The target is a bacterial fluoroacetyl-CoA-specific thioesterase-like domain-containing protein.

Target sequence: MQQNTHLNIDPSLCGKVVRIEENYAEVLLHTTHQMVADERGLVHGGFMFGAADYAAMCAVNDPYVVLGASTSKFVAPVKVGDTVSCMARVVQEKGKKREVAVEAFVDGKLVFEGSFTTFVLDQHVLGE

Starting nanobody, numbered sequentially along the chain: QVQLVESGGGLVQPGGSLRLSCAASGFTFKDSYMTWVRQAPGKGPEWIAVIGEYFSVQRTDSTKGRFTISRDNAKNTLYLQMTSLKPEDTALYYCAKLDYYLFGGDKEYRGPGTQVTVSS

The two are predicted to dock like this:
């Protein structure tokens, strides 16, 4: 399925889309030294969140999707060199609203889980 | 308390199929991360796949594409569908519940296991 949203994302910062299906997306984030928070190689949680959000937007896959709210649980640390597999699924649709579940794994171990409340607008959020 | 009881193992010929089941009780099954772990004599444990509420991931390359983890939350039952079985798949197969803890490390609760033997 073709990607119809977030087309200008830098994959080195937010991960690479590896799969898009109806109501589903998968993003791989290869973590690098530019993402570390400290000398120990701890990856800043913002990059984990960024990849998860990107996956959620691609699961909705609408040109006018916007993020309204989220909840996030950072279950385990991510360190430089980890490859994070983010999986996103639309689990509820009501009107313009889409609720998206995201879980992310490193080597099959859970590192993040979250819920993303998104909205599909009639036009670009910045206006036509 | 967590209780897990595996079934469906047995003797099967190479190329055959088996479906393992795991009956779960003592916890809220639908909210739990579950896994199948196998261990052959003299070898370390292998985590085959993990399944949560919405997703599953493969963890062992040699079973990828041949073994499928699934669950039935209405029946509190975890499954492992095995196909294209090989002698190397001979092992004791455990159902396990995974608890993920931010600072306390992961904790795993296993059942007693079910034996799978793949032999001519």
């Amino acid at each position: 399925m073709q990607q119809n949203t977030h087309l200008n994302i830098d994959p080195s910062l937010c991960g690479k889309v590896v799969r898009i299906e109806e109501n589903y997306a998968e993003v791989l984030l290869h973590t690098t030294h530019q993402m570390v928070a400290d000398e120990r190689g701890l990856v800043h949680g913002g990059f984990m969140f960024g990849a998860a959000d990107y996956a959620a937007m691609c699961a909705v896959n609408d040109p006018y999707v916007v993020l309204g709210a989220s909840t996030s649980k950072f279950v385990a640390p991510v360190k430089v060199g980890d490859t994070v597999s983010c999986m996103a699924r639309v689990v509820q649709e009501k009107g313009k609203k889409r609720e998206v579940a995201v879980e992310a794994f490193v080597d099959g171990k859970l590192v993040f889980e979250g819920s993303f409340t998104t909205f599909v607008l009639d036009q670009h959020v910045l206006g036509e | 308390q967590v209780q897990l009881v595996e079934s469906g193992g047995g003797l099967v010929q190479p190329g055959g199929s088996l479906r393992l089941s795991c009956a779960a009780s003592g916890f809220t099954f639908k909210d739990s991360y579950m896994t199948w772990v196998r261990q052959a004599p003299g070898k370390g444990p292998e985590w085959i796949a993990v399944i949560g509420e919405y997703f599953s991931v493969q963890r062992t390359d040699s079973t990828k594409g041949r073994f499928t983890i699934s669950r039935d939350n209405a029946k509190n039952t975890l499954y492992l569908q095995m196909t294209s079985l090989k002698p190397e798949d001979t092992a004791l197969y455990y159902c396990a519940k995974l608890d993920y803890y931010l600072f306390g490390g992961d904790k795993e609760y296993r059942g007693p296991g079910t034996q799978v033997t793949v032999s001519s």

Every structure and binding effect described here is a computational prediction, not a measurement.

## Design 1: position 54

The binder receives glutamine in place of Tyr54, a CDR2 residue that rests against target Val91 and Ala101 and hydrogen-bonds through its backbone to Arg89. Taken on its own, the mutation is predicted to disfavor binding strongly. No reliable bound arrangement emerges, suggesting that a flexible, polar side chain cannot replace the ring on this hydrophobic patch. The starting design remains the running best.

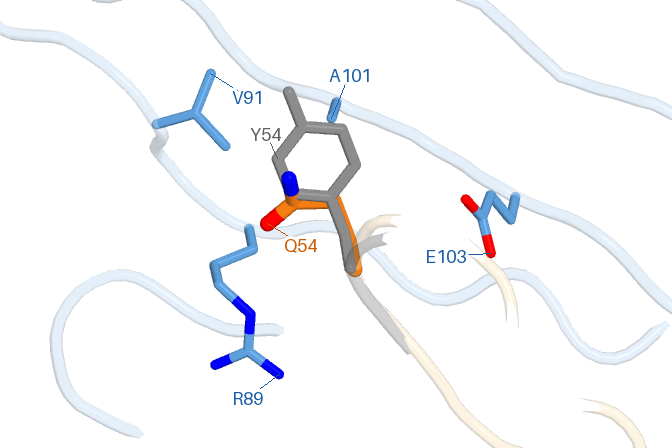
Glutamine (orange) in place of Tyr54 (gray), with target Arg89, Val91, Ala101 and Glu103 in blue. Here and below, any dashes link polar atoms that lie close in one sampled model; the discussion ignores those that don't recur across predictions.

## Design 2: position 55

Methionine goes in place of binder Phe55, which lies across target Tyr24 and the strand segments Met87 to Arg89 and Ala101 to Glu103. For predicted binding, this is very harmful, and it is dropped. The binder cannot be placed with confidence, perhaps because this pose needs a broad, flat side chain here.

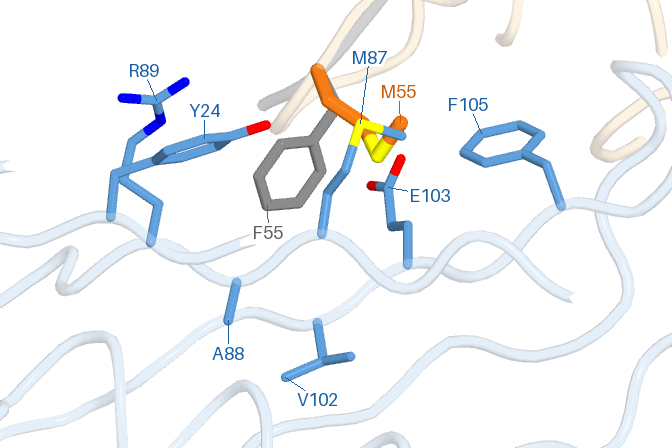
Methionine in place of Phe55, overlaid on the earlier pose, with target Tyr24, Met87, Arg89 and Glu103.

## Design 3: position 106

This design has tyrosine in place of Asp106, a CDR3 residue with no consistent target contact. Following the mutation, the binder is expected to bind more strongly, and it becomes the running best. Tyr106 also lacks a steady partner, but binder Phe103 and Gly104 gain backbone-to-backbone hydrogen bonds with target Val75. The benefit may therefore come indirectly, through the loop's shape.

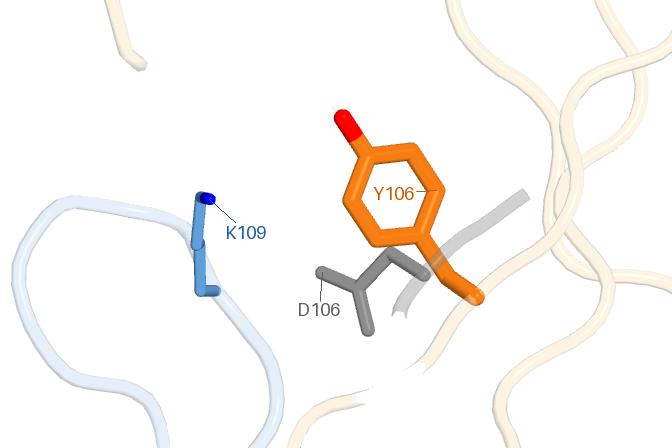
Tyrosine in place of Asp106, with target Lys109.

## Design 4: position 33

Valine stands in place of CDR1 Tyr33, which hydrogen-bonds to target Glu103 and Glu113 and leans on Leu110. Put simply, the modelled binder sticks far less tightly, so tyrosine stays. No dependable pose is found; valine is probably too short to reach the glutamates, and it has no hydroxyl to offer them.

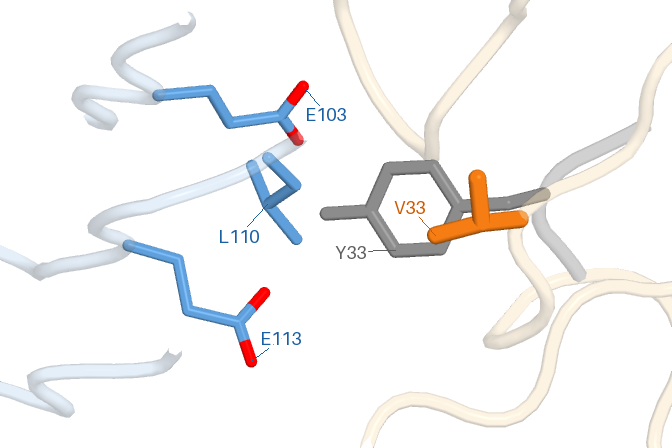
Valine in place of Tyr33, with target Glu103, Leu110 and Glu113.

## Design 5: position 55

The mutation is leucine in place of binder Phe55, the ring covering the target strands around Met87 and Ala101. If leucine is introduced, binding is predicted to weaken sharply, so the running best stands. The binder's placement becomes uncertain. As with methionine, hydrophobicity alone seems insufficient in this pose.

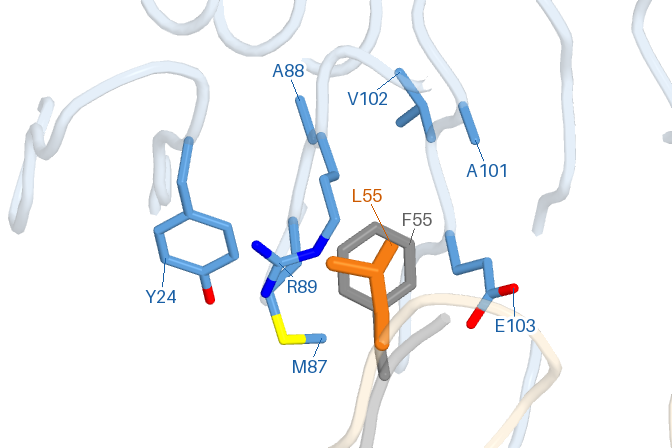
Leucine in place of Phe55, with target Tyr24, Met87, Arg89 and Ala101.

## Design 6: positions 54, 55, 102 and 103

The binder takes tryptophan in place of Tyr54, isoleucine in place of Phe55, proline in place of Leu102 and arginine in place of Phe103. Tyr54 and Phe55 cover the target strands, Leu102 grazes target Phe74 and Val75, and Phe103 bonds to the Val75 backbone.

Taken together, the mutations appear to disfavor predicted binding heavily, and none is kept. No convincing complex forms. Altered CDR2 packing or a proline-constrained CDR3 could be responsible, but their effects cannot be separated.

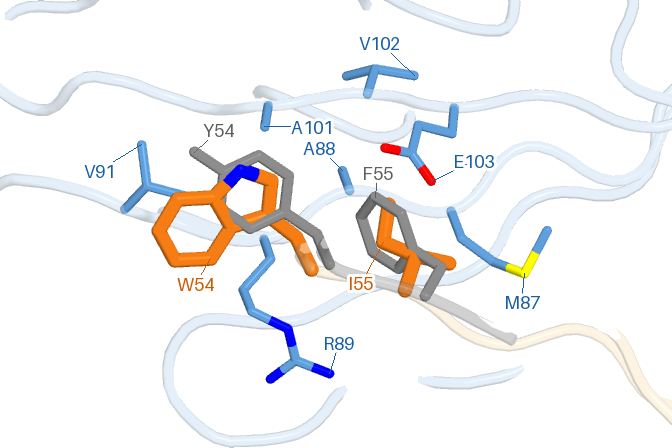
Isoleucine in place of Phe55 and tryptophan in place of Tyr54, with target Met87, Arg89, Val91 and Ala101.

## Design 7: positions 56, 57, 100 and 101

CDR2 gets phenylalanine in place of Ser56, which brushes target Met87, and threonine in place of Val57, which contacts target Phe105 and Gly108. CDR3 gets phenylalanine in place of Tyr100, which sits against target Val75 and Leu110, and arginine in place of Tyr101, which skims Val75.

For computed binding, the set is very harmful and is discarded. Without a trustworthy pose, the contacts cannot show which mutation is responsible.

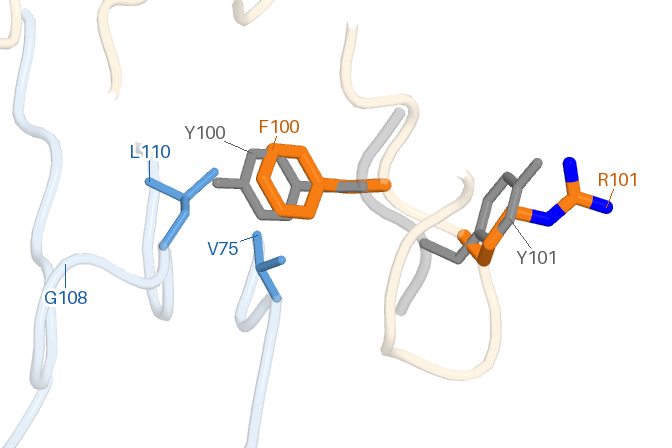
Arginine in place of Tyr101 and phenylalanine in place of Tyr100, overlaid on the earlier pose, with target Val75, Gly108 and Leu110.

## Design 8: position 98

Arginine goes in place of Leu98, a CDR3 residue with no regular partner on the target. With this mutation, the binder is predicted to bind more strongly and becomes the running best.

Arg98 hydrogen-bonds to the backbone of target Gly108. Binder framework residue Trp47 gains packing and hydrogen bonds with target Asp107, while binder Val57 and Arg59 lose their packing against Gly108. Arginine's length and hydrogen-bond donors likely let it engage this target loop in a way leucine cannot.

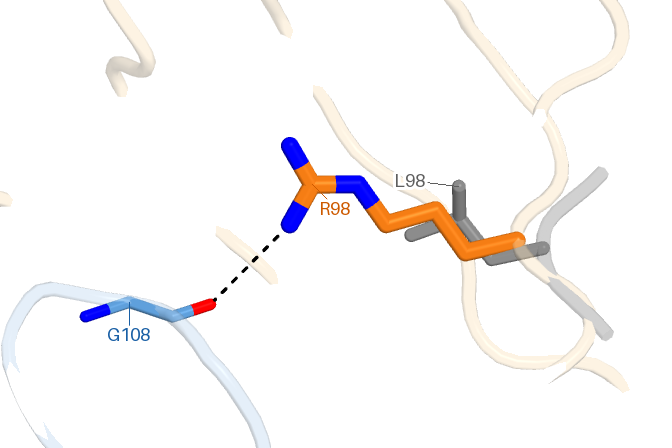
Arginine in place of Leu98, with target Gly108.

## Design 9: position 103

The binder carries tyrosine in place of Phe103, whose backbone pairs with that of target Val75. In short, the mutation is expected to make it stick less tightly, and phenylalanine is retained. The backbone bond persists, so the contacts do not explain the cost of the added hydroxyl.

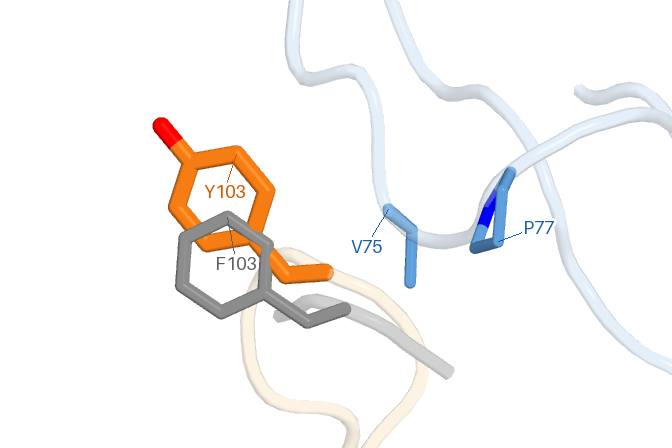
Tyrosine in place of Phe103, with target Val75 and Pro77.

## Design 10: positions 53, 55, 101 and 104

CDR2 receives arginine in place of Glu53, which has no stable contact, and asparagine in place of Phe55, which spans the target strands. CDR3 receives asparagine in place of Tyr101, which grazes target Val75, and tyrosine in place of Gly104, whose backbone bonds to target Val75 and Lys109. When all are introduced, predicted binding improves, giving a new running best.

The pose shifts. The backbones of binder Arg53 and Tyr54 now bond to target Glu103, and binder Tyr33 meets target Phe105. Asn55 only brushes the target, while Asn101 and Tyr104 make no lasting contact. Binder Trp47 loses a hydrogen bond to target Asp107, and binder Val57 leaves Phe105.

Swapping a negative charge for a positive one near target Glu103 and Glu113 plausibly helps, although no mutation is isolated here. The new arrangement evidently manages without a ring at position 55.

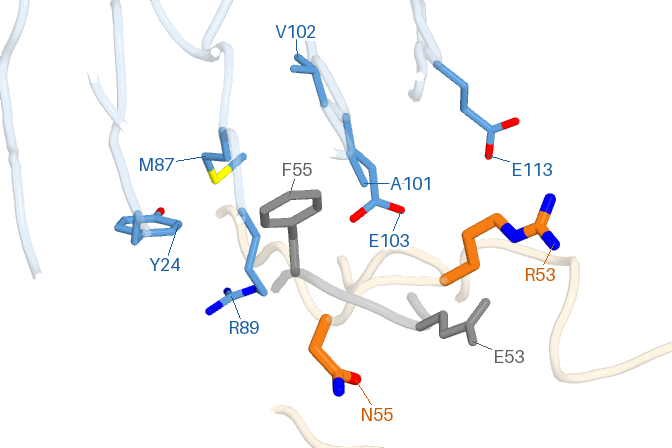
Asparagine in place of Phe55 and arginine in place of Glu53, with target Met87, Arg89, Glu103 and Glu113.

## Design 11: positions 33, 56, 57 and 106

The binder has glutamate in place of Tyr33, proline in place of Ser56, threonine in place of Val57 and aspartate in place of Tyr106. Beforehand, Tyr33 contacts target Phe105, Lys109 and Leu110, and Ser56 bonds to target Glu103 and rests on Met87. Val57 skims Met87, and Tyr106 lies against Lys109.

As a group, the mutations are predicted to disfavor binding greatly and are set aside. Glu33 keeps only Phe105, and Pro56 still packs but loses the hydrogen bonds. A new salt bridge from Asp106 to Lys109 does not rescue the design. Lost bonds and added negative charge near the target's glutamates are plausible causes.

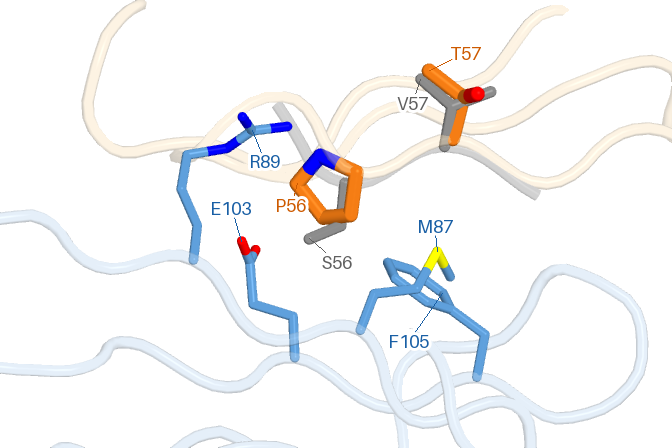
Proline in place of Ser56 and threonine in place of Val57, with target Met87, Arg89, Glu103 and Phe105.

## Design 12: position 53

Tyrosine goes in place of binder Arg53, which bonds through its backbone to target Glu103. For modelled binding, the mutation is highly damaging, so arginine stays. The backbone bond survives, and binder Tyr100 even gains contact with target Val75. The contacts leave the drop unexplained, though losing a positive charge beside an acidic patch could account for it.

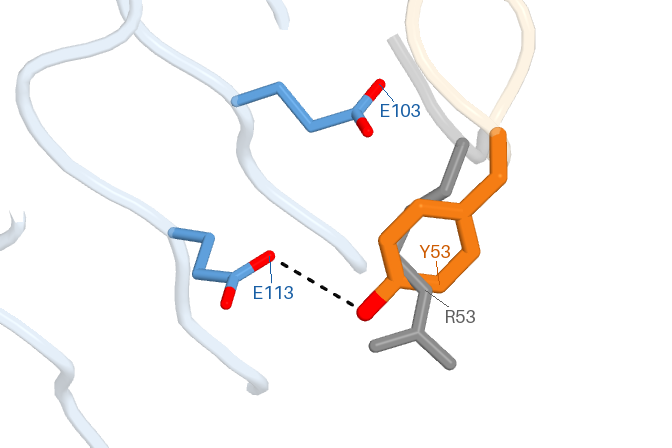
Tyrosine in place of Arg53, with target Glu103 and Glu113.

## Design 13: positions 33, 52, 100 and 106

This design combines histidine in place of Tyr33, methionine in place of Gly52, glycine in place of Tyr100 and aspartate in place of Tyr106. Binder Tyr33 touches target Phe105, Lys109 and Leu110, while Gly52 just reaches target Glu103 and Phe105. Tyr100 covers target Ala76 and Pro77, and Tyr106 meets Lys109.

Following these mutations, the binder is expected to bind much more weakly, and the running best is unchanged. No credible pose remains. Lost tyrosine packing and crowding at position 52 may both contribute.

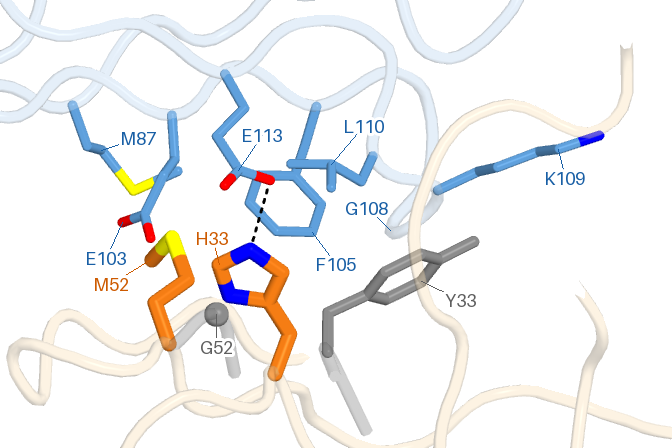
Histidine in place of Tyr33 and methionine in place of Gly52, with target Glu103, Phe105, Lys109 and Leu110.

## Design 14: position 52

The mutation is arginine in place of binder Gly52, which lightly touches target Glu103 and Phe105. Put simply, the binder is predicted to stick far less tightly, and glycine is kept. The complex has no well-defined arrangement. A long side chain probably does not fit here, which is also consistent with the methionine-containing design.

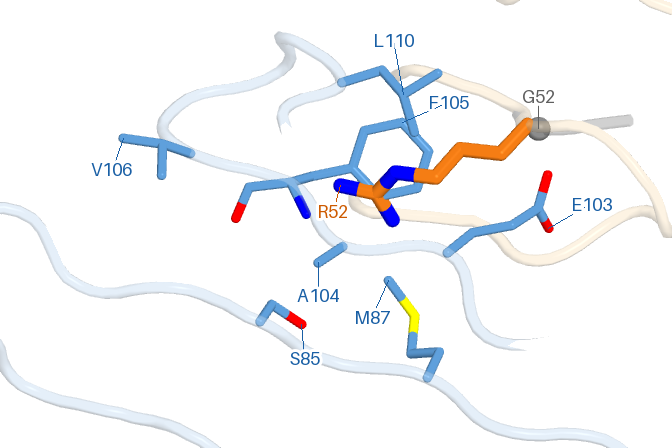
Arginine in place of Gly52, overlaid on the earlier pose, with target Met87, Glu103 and Phe105.

## Design 15: position 104

The binder takes glycine in place of Tyr104, which has no steady target contact. If this starting residue is restored, binding is predicted to improve, and the mutation is carried forward.

Binder Gly104 and Phe103 again pair with the backbone of target Val75, and binder Tyr100 packs against that valine, although binder Ser56 loses its backbone bond to target Glu103. Glycine's flexibility likely lets CDR3 align for this pairing. Design 10 may thus have advanced despite its tyrosine here.

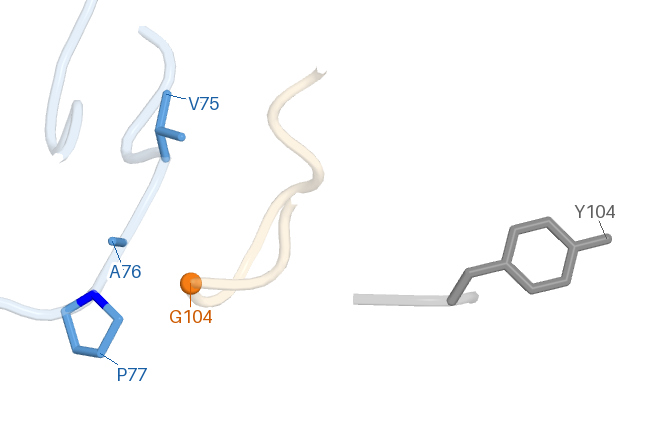
Glycine in place of Tyr104, with the earlier binder overlaid on the new pose beside target Val75, Ala76 and Pro77.

## The overall best

Design 15 ranks highest, with a confidently modelled interface and far better predicted binding than the start. It carries the mutations to Arg53, Asn55, Arg98, Asn101 and Tyr106.

Final sequence: QVQLVESGGGLVQPGGSLRLSCAASGFTFKDSYMTWVRQAPGKGPEWIAVIGRYNSVQRTDSTKGRFTISRDNAKNTLYLQMTSLKPEDTALYYCAKRDYNLFGGYKEYRGPGTQVTVSS

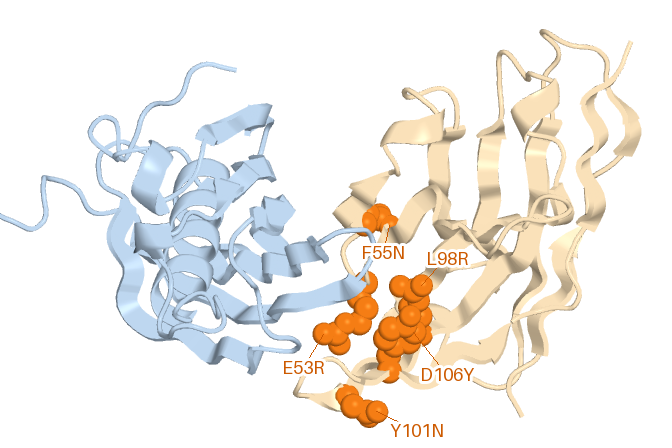
The whole final complex, with the target pale blue, the binder pale orange and side chains that differ from the start as orange spheres.

## What this target wants

At target Glu103 and Glu113, the predictions favor hydrogen-bond donors and positive charge. In the final binder, Tyr33 bonds to both, Ser56 bonds to Glu103, and Arg53 forms a salt bridge with Glu113. The target's Asp107–Gly108 loop also suits donors, supplied by binder Trp47, Gln58 and Arg98.

Aromatic side chains are favored on the neighboring surfaces: binder Tyr54 on target Val91 and Ala101, Tyr100 on target Val75 and Leu110, and Tyr106 along target Lys109. Binder Phe103 and Gly104 are preferred where CDR3 pairs with the Val75 backbone.

The predictions argue against bulk at binder positions 52 and 104, tyrosine at 53 or 103, and giving up the tyrosines at 33 and 54. Position 55 depends on context: aliphatic replacements fare badly before the pose shifts, and asparagine has support only alongside the mutations that accompany it.